# A nanobody against a phage gp6-like head-tail connector protein

The target was the phage gp6-like head-tail connector protein from Lacticaseibacillus saniviri.

Target sequence: MHITHSGEDEYLQDLLDQAQKAVGEITGDTVEGETLPPEFQELIFERARYAYNDQLEFFNENFRDALLSRALQNYKPGGDTDE

Starting nanobody, numbered sequentially along the chain: QVQLQESGGGLVQPGGSLRLSCAASGSDFRILISGWYRQTPGNQRELVATIWSNGRILYADSLKGRFTISRENAENTVYLQMNSLKPEDTAIYYCKYYIFDKRLGFQDYWGQGTQVTVSS

The structures, and the effect of each substitution on the interface, were computed predictions rather than measurements.

## CDR3 and CDR1 along the target helices

The first round made G105A in the binder's CDR3, where the glycine only grazed target Tyr52. In the prediction, the change seemed to hurt, and the starting design remained the baseline. The new methyl group rested against Tyr52, while binder Lys102 lost its salt bridge to target Glu8. The loop may have needed glycine's backbone freedom, though the contacts did not settle this.

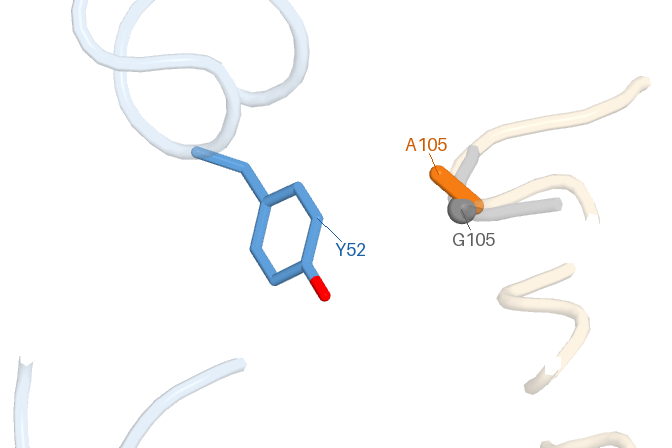
G105A beside target Tyr52, with the old residue in gray, the new one in orange and the target's residues in blue. Dashes in these pictures mark polar contacts in a single prediction; the text goes by what most predictions agree on, which may be fewer bonds.

Further along CDR3, Q107A shortened a glutamine that lightly brushed target Phe45. The variant was predicted to keep roughly the baseline's affinity and was not adopted. Alanine made glancing contact with target Phe45 and Arg49, so the glutamine had probably contributed little. Binder Lys102 again lost its salt bridge, this time without evident cost, suggesting that the bridge was dispensable.

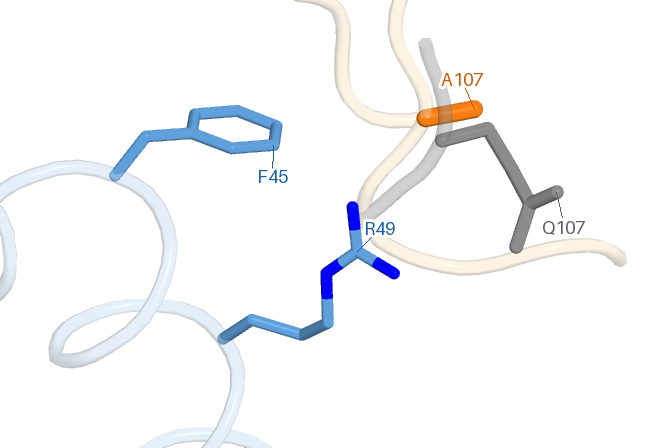
Q107A with target Phe45 and Arg49.

Y98F removed the hydroxyl from a CDR3 tyrosine that hydrogen-bonded to target Glu42 and lay against both Glu42 and Phe45. Applied to this binder, it was predicted to be highly detrimental to binding and was dropped. The nanobody could not be placed reliably, leaving no new contacts to read. Since phenylalanine keeps the ring, the missing hydrogen bond was the likely cause.

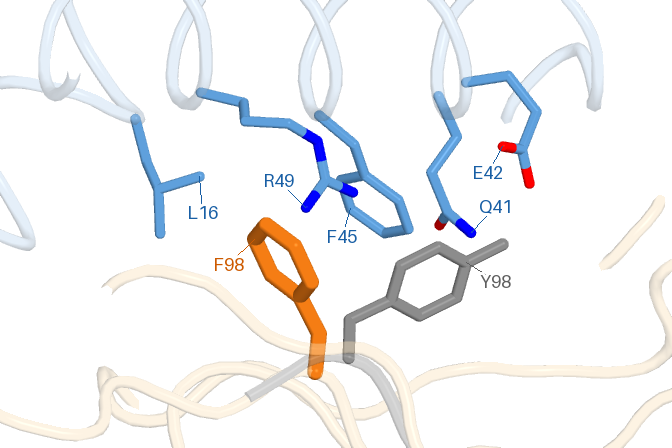
Y98F among target Leu16, Gln41, Glu42, Phe45 and Arg49.

In CDR1, R30E reversed the charge of an arginine that formed salt bridges with target Glu8 and Asp9, hydrogen-bonded to His5, and leaned on His5 and Leu12. The model suggested that this hindered recognition, and the baseline stood. The glutamate sat close to target Asp9, so attraction to this acidic patch had presumably turned into repulsion.

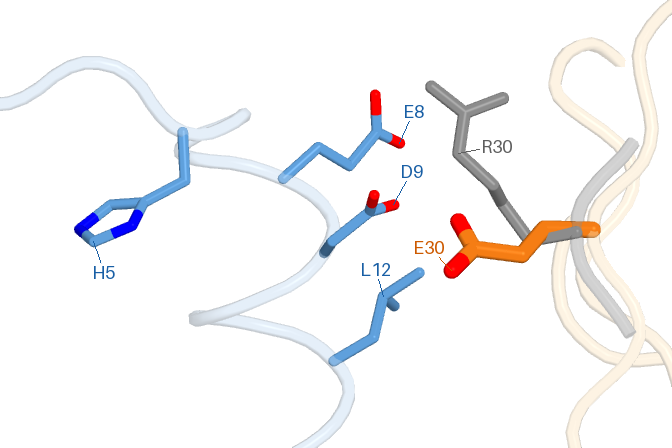
R30E with target His5, Glu8, Asp9 and Leu12.

## The CDR2 flank and the patch around target Leu12

L58N put a polar amide in place of a CDR2 leucine that rested on Leu36, in a target loop. The change seemed to help predicted binding and became part of the baseline. Asparagine kept the Leu36 contact, while binder Trp52 lost its hydrogen bond to target Gln41. These contacts did not explain the gain, although a polar side chain may be more comfortable beside a loop's exposed backbone.

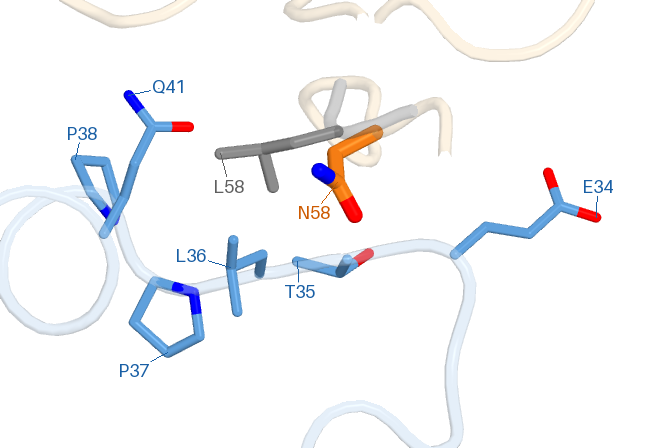
L58N beside target residues Glu34 to Pro38 and Gln41.

Back in CDR3, F106I replaced a ring that nestled among target Leu12, Leu15, Phe45, Ala48, Arg49 and Tyr52. The variant was expected to lose a great deal of affinity and was discarded. Isoleucine still reached Phe45, Arg49 and Tyr52 and added a backbone hydrogen bond to Arg49, but it missed the rest. Binder Leu32 and Ile33 also came away from target Leu16 and Gln41, respectively. The shorter, branched side chain probably could not fill this largely hydrophobic site between helices.

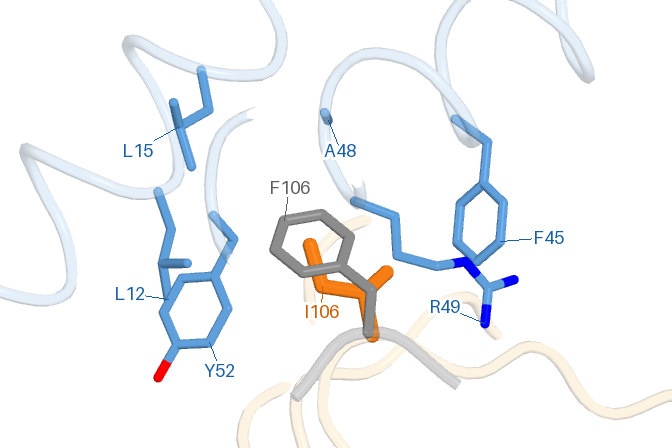
F106I among target Leu12, Leu15, Phe45, Ala48, Arg49 and Tyr52.

F100I made the same exchange at another CDR3 phenylalanine, which lay against target Leu12 and Tyr52. On this baseline, the substitution was predicted to be severely detrimental to binding, and phenylalanine stayed. No trustworthy arrangement of the complex emerged. Losing the flat ring, adding a branch next to the backbone, or both could have been responsible.

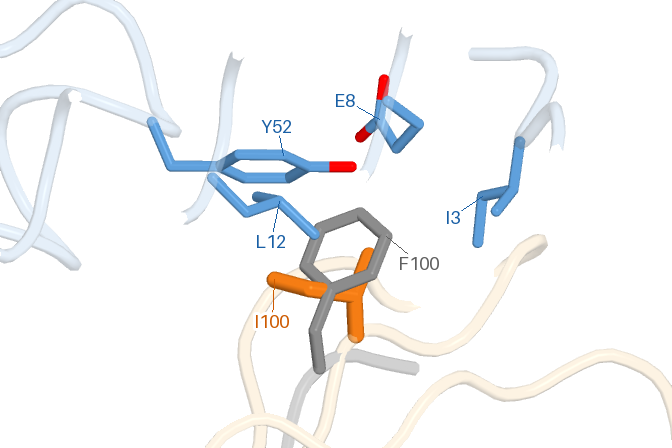
F100I with target Ile3, Glu8, Leu12 and Tyr52.

The next round, F100L, put leucine in place of that same ring against target Leu12 and Tyr52. The model suggested poorer recognition, though less drastically than with isoleucine, and the baseline was unchanged. Leucine kept both contacts, but binder Leu32 lost touch with target Leu16. Hydrophobicity alone was apparently not enough, and the gap between the two isomers hinted that branching near the backbone carried an extra cost.

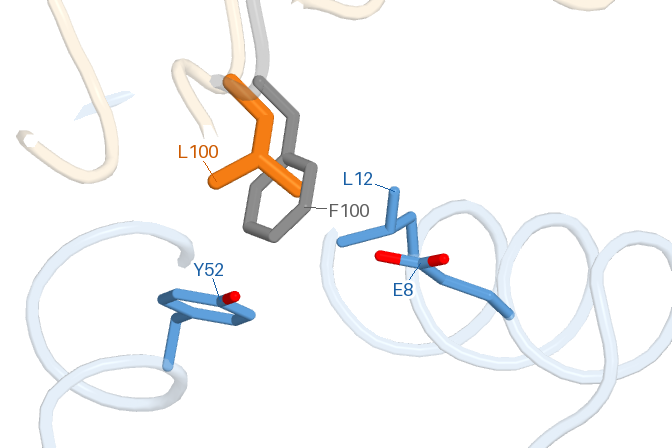
F100L with target Glu8, Leu12 and Tyr52.

R30T placed a small, neutral residue in CDR1, where the arginine still paired with target Glu8 and Asp9 and hydrogen-bonded to His5. The change seemed to hurt modelled binding and was not kept. Threonine only skimmed target Asp9 and Leu12, and binder Phe106 slipped off target Leu15. Since even an uncharged replacement fell short, the arginine's reach and positive charge probably made a contribution of their own.

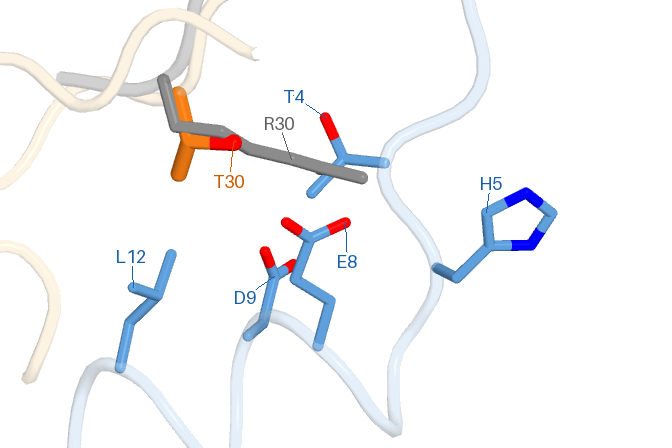
R30T with target Thr4, His5, Glu8, Asp9 and Leu12.

In CDR2, S53M replaced a serine that scarcely reached target Gln13. The variant was predicted to gain affinity and became the new baseline. Methionine stretched along the target helix over Asp9, Leu12, Gln13 and Leu16. Binder Arg30 gained contact with target Leu12 while giving up its salt bridge to Glu8. Covering the helix's leucines with a flexible, nonpolar side chain likely outweighed that loss.

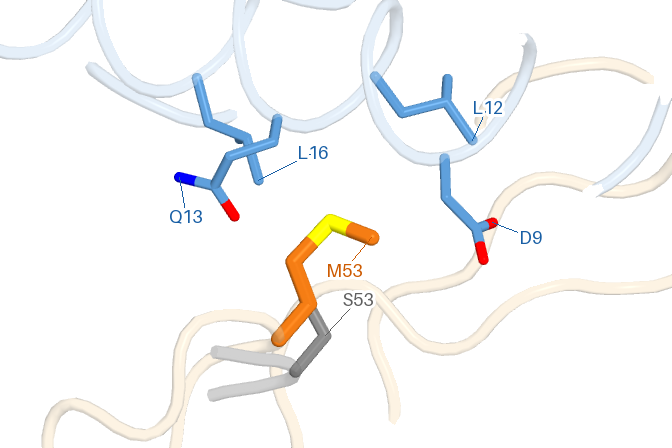
S53M with target Asp9, Leu12, Gln13 and Leu16.

## CDR2 and the aromatic contacts

R56L removed a CDR2 arginine that hydrogen-bonded to target Gln20 and lay against Val31. In this binder it was predicted to be about neutral for binding, so the arginine was retained. Leucine made only a marginal contact with target Leu36, but binder Thr50 settled against target Gln41 and binder Asn58 found a hydrogen bond to the Leu36 backbone. Either these gains offset the losses, or the arginine's contacts were worth little.

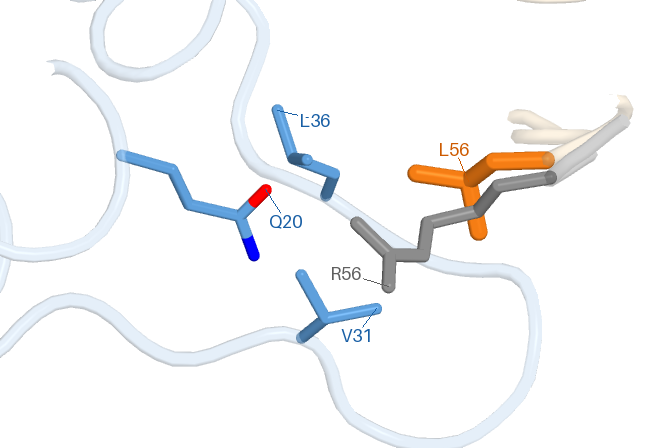
R56L with target Gln20, Val31 and Leu36.

W52L exchanged the CDR2 tryptophan that spanned target Leu36, Gln41 and Ile44 for a leucine. The model suggested that this greatly hindered recognition, and it was rejected. Leucine touched only Leu36. The broad indole had linked the target's loop to the neighboring helix, a distance that the smaller side chain apparently could not cover.

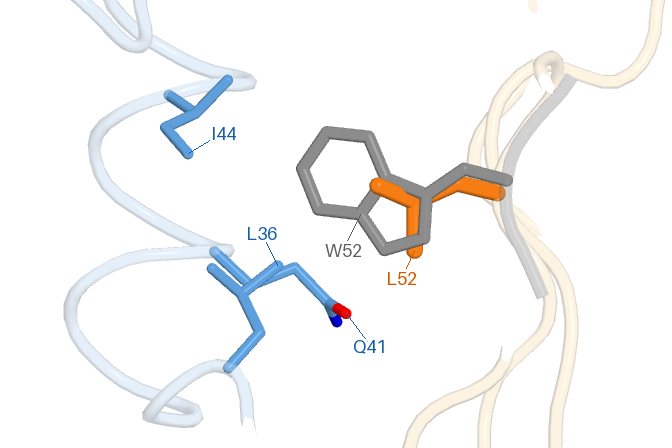
W52L with target Leu36, Gln41 and Ile44.

F100Y added a hydroxyl to the CDR3 ring that, in this baseline, contacted target Glu8, Leu12 and Tyr52. The change seemed to do little in the prediction and was not carried forward. Tyrosine preserved those contacts and hydrogen-bonded to Tyr52, while binder Phe106 lost target Leu15. Set beside the aliphatic replacements, this suggested that the aromatic ring was what mattered, with no net benefit from the extra bond.

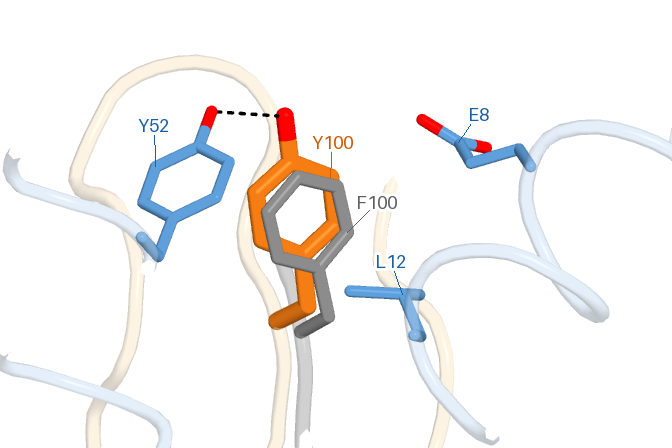
F100Y with target Glu8, Leu12 and Tyr52.

## The acidic surfaces and CDR1

I57L moved the branch point of a CDR2 side chain that just brushed target Glu34. The variant was expected to gain affinity, and it took over as the baseline. Leucine lay more fully against Glu34, and binder Asn58 hydrogen-bonded to the backbone of target Leu36. That bond had also appeared with the neutral R56L, so a closer overall fit along the target loop seemed a likelier explanation than the bond alone.

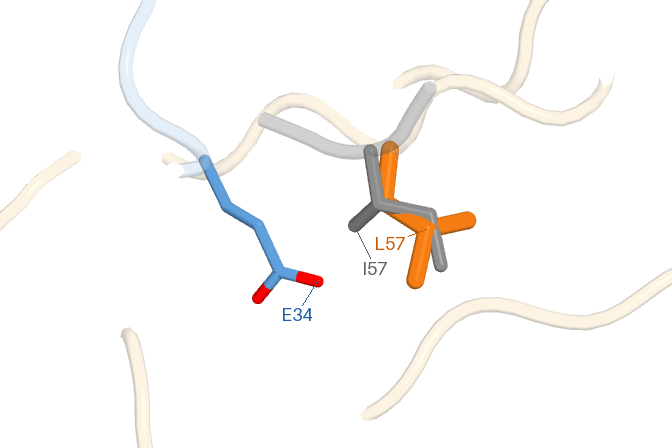
I57L beside target Glu34.

Y98H put a smaller, polar ring in CDR3, where tyrosine hydrogen-bonded to target Glu42 and pressed against Glu42 and Phe45. Applied here, it was predicted to be detrimental to binding and was set aside. Histidine kept the hydrogen bond and the Phe45 contact but no longer packed against Glu42. That glutamate gained a salt bridge with binder Lys96, yet also lay near the like charge of binder Asp108. The penalty was milder than for Y98F, consistent with the hydrogen bond mattering most and tyrosine's size adding to it.

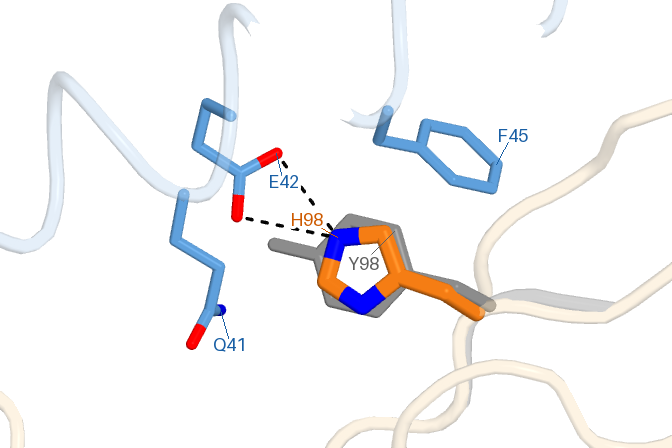
Y98H with target Gln41, Glu42 and Phe45.

R30Y introduced an aromatic ring into CDR1, where the arginine now formed a salt bridge with target Asp9 and rested on Leu12. The model suggested much poorer recognition, and arginine stayed. Tyrosine hydrogen-bonded to target Ser6 and contacted Glu8, Asp9 and Leu12, but could not form a salt bridge. Every replacement here had removed the positive charge, making that the probable common cause, although the contacts did not explain why this loss was so large.

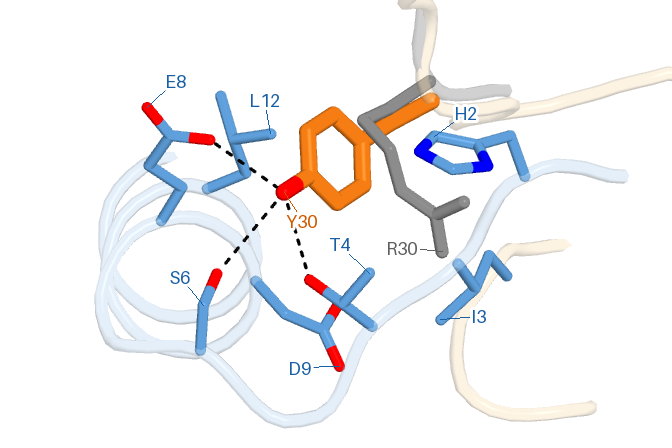
R30Y with nearby target residues including Ser6, Glu8, Asp9 and Leu12.

N58E brought a negative charge into CDR2, replacing the asparagine that touched target Leu36 and hydrogen-bonded to its backbone. The change seemed to hurt predicted binding badly and was dropped. Glutamate kept the contact but lost the bond. Binder Leu57 came off target Glu34, binder Tyr59 lost its backbone pairing with that residue, and binder Leu47 left target Pro38. With binder Asp61 also close to Glu34, the added acid may have unseated this whole flank from an already acidic loop.

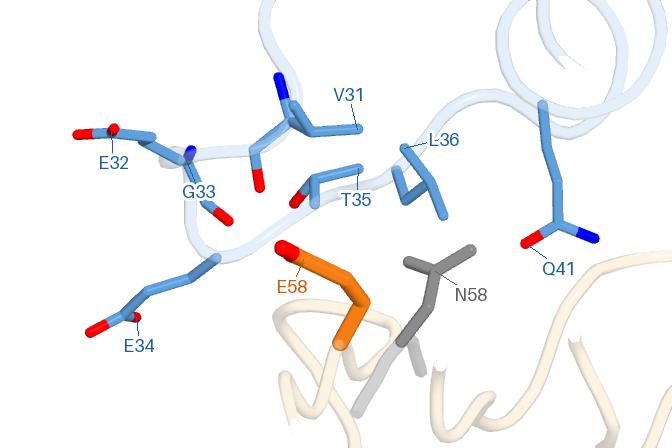
N58E beside target residues Val31 to Leu36 and Gln41.

L32Y enlarged a CDR1 leucine that sat against target Leu12, Leu16 and Phe45. The variant was predicted to lose much of its affinity, and the baseline held. The modelled complex was too uncertain for its contacts to be interpreted. A bulky ring with a polar tip plausibly did not fit the hydrophobic space that leucine had occupied.

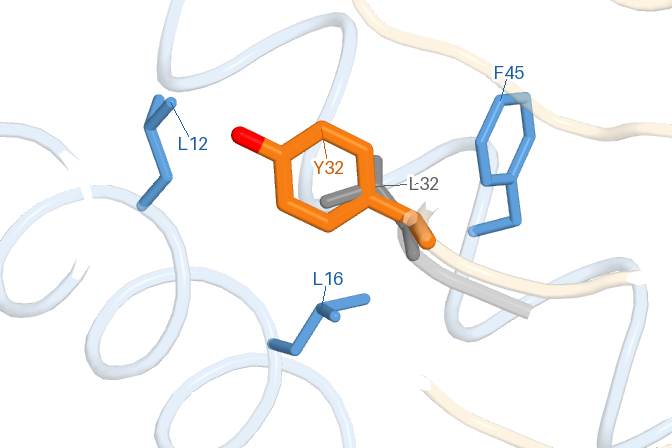
L32Y with target Leu12, Leu16 and Phe45.

## The interface as a whole

The best design carried S53M, I57L and L58N, all in CDR2. It was predicted to bind far better than the starting nanobody, and its interface was modelled with confidence.

Final sequence: QVQLQESGGGLVQPGGSLRLSCAASGSDFRILISGWYRQTPGNQRELVATIWMNGRLNYADSLKGRFTISRENAENTVYLQMNSLKPEDTAIYYCKYYIFDKRLGFQDYWGQGTQVTVSS

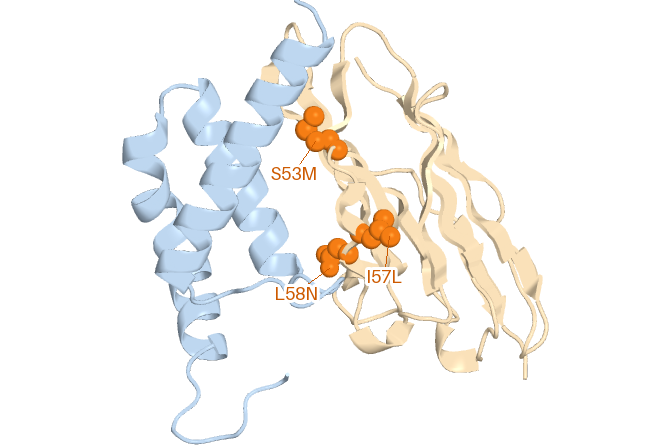
The whole final complex, with the target in pale blue, the binder in pale orange and the side chains that differ from the start as orange spheres.

The predictions favored a binder that covered the target's hydrophobic helical surface around Leu12, Leu16, Phe45 and Tyr52. On the binder, that meant phenylalanine at 106, phenylalanine or tyrosine at 100, a compact leucine at 32 and a long, nonpolar methionine at 53, with Trp52 reaching from the target's loop to the adjacent helix.

Around that core, they favored binder Tyr98 donating a hydrogen bond to target Glu42, and the positive charge of binder Arg30 near target Asp9. Along the target loop from Glu34 to Leu36, they preferred leucine at binder position 57 and a neutral amide at 58. Binder positions 56 and 107 tolerated the replacements tried, whereas 105 did better as glycine. The changes to avoid, by these predictions, were trading interface aromatics for aliphatic side chains, removing the donor at 98 or the charge at 30, crowding position 32, and placing acids opposite the target's acidic patches.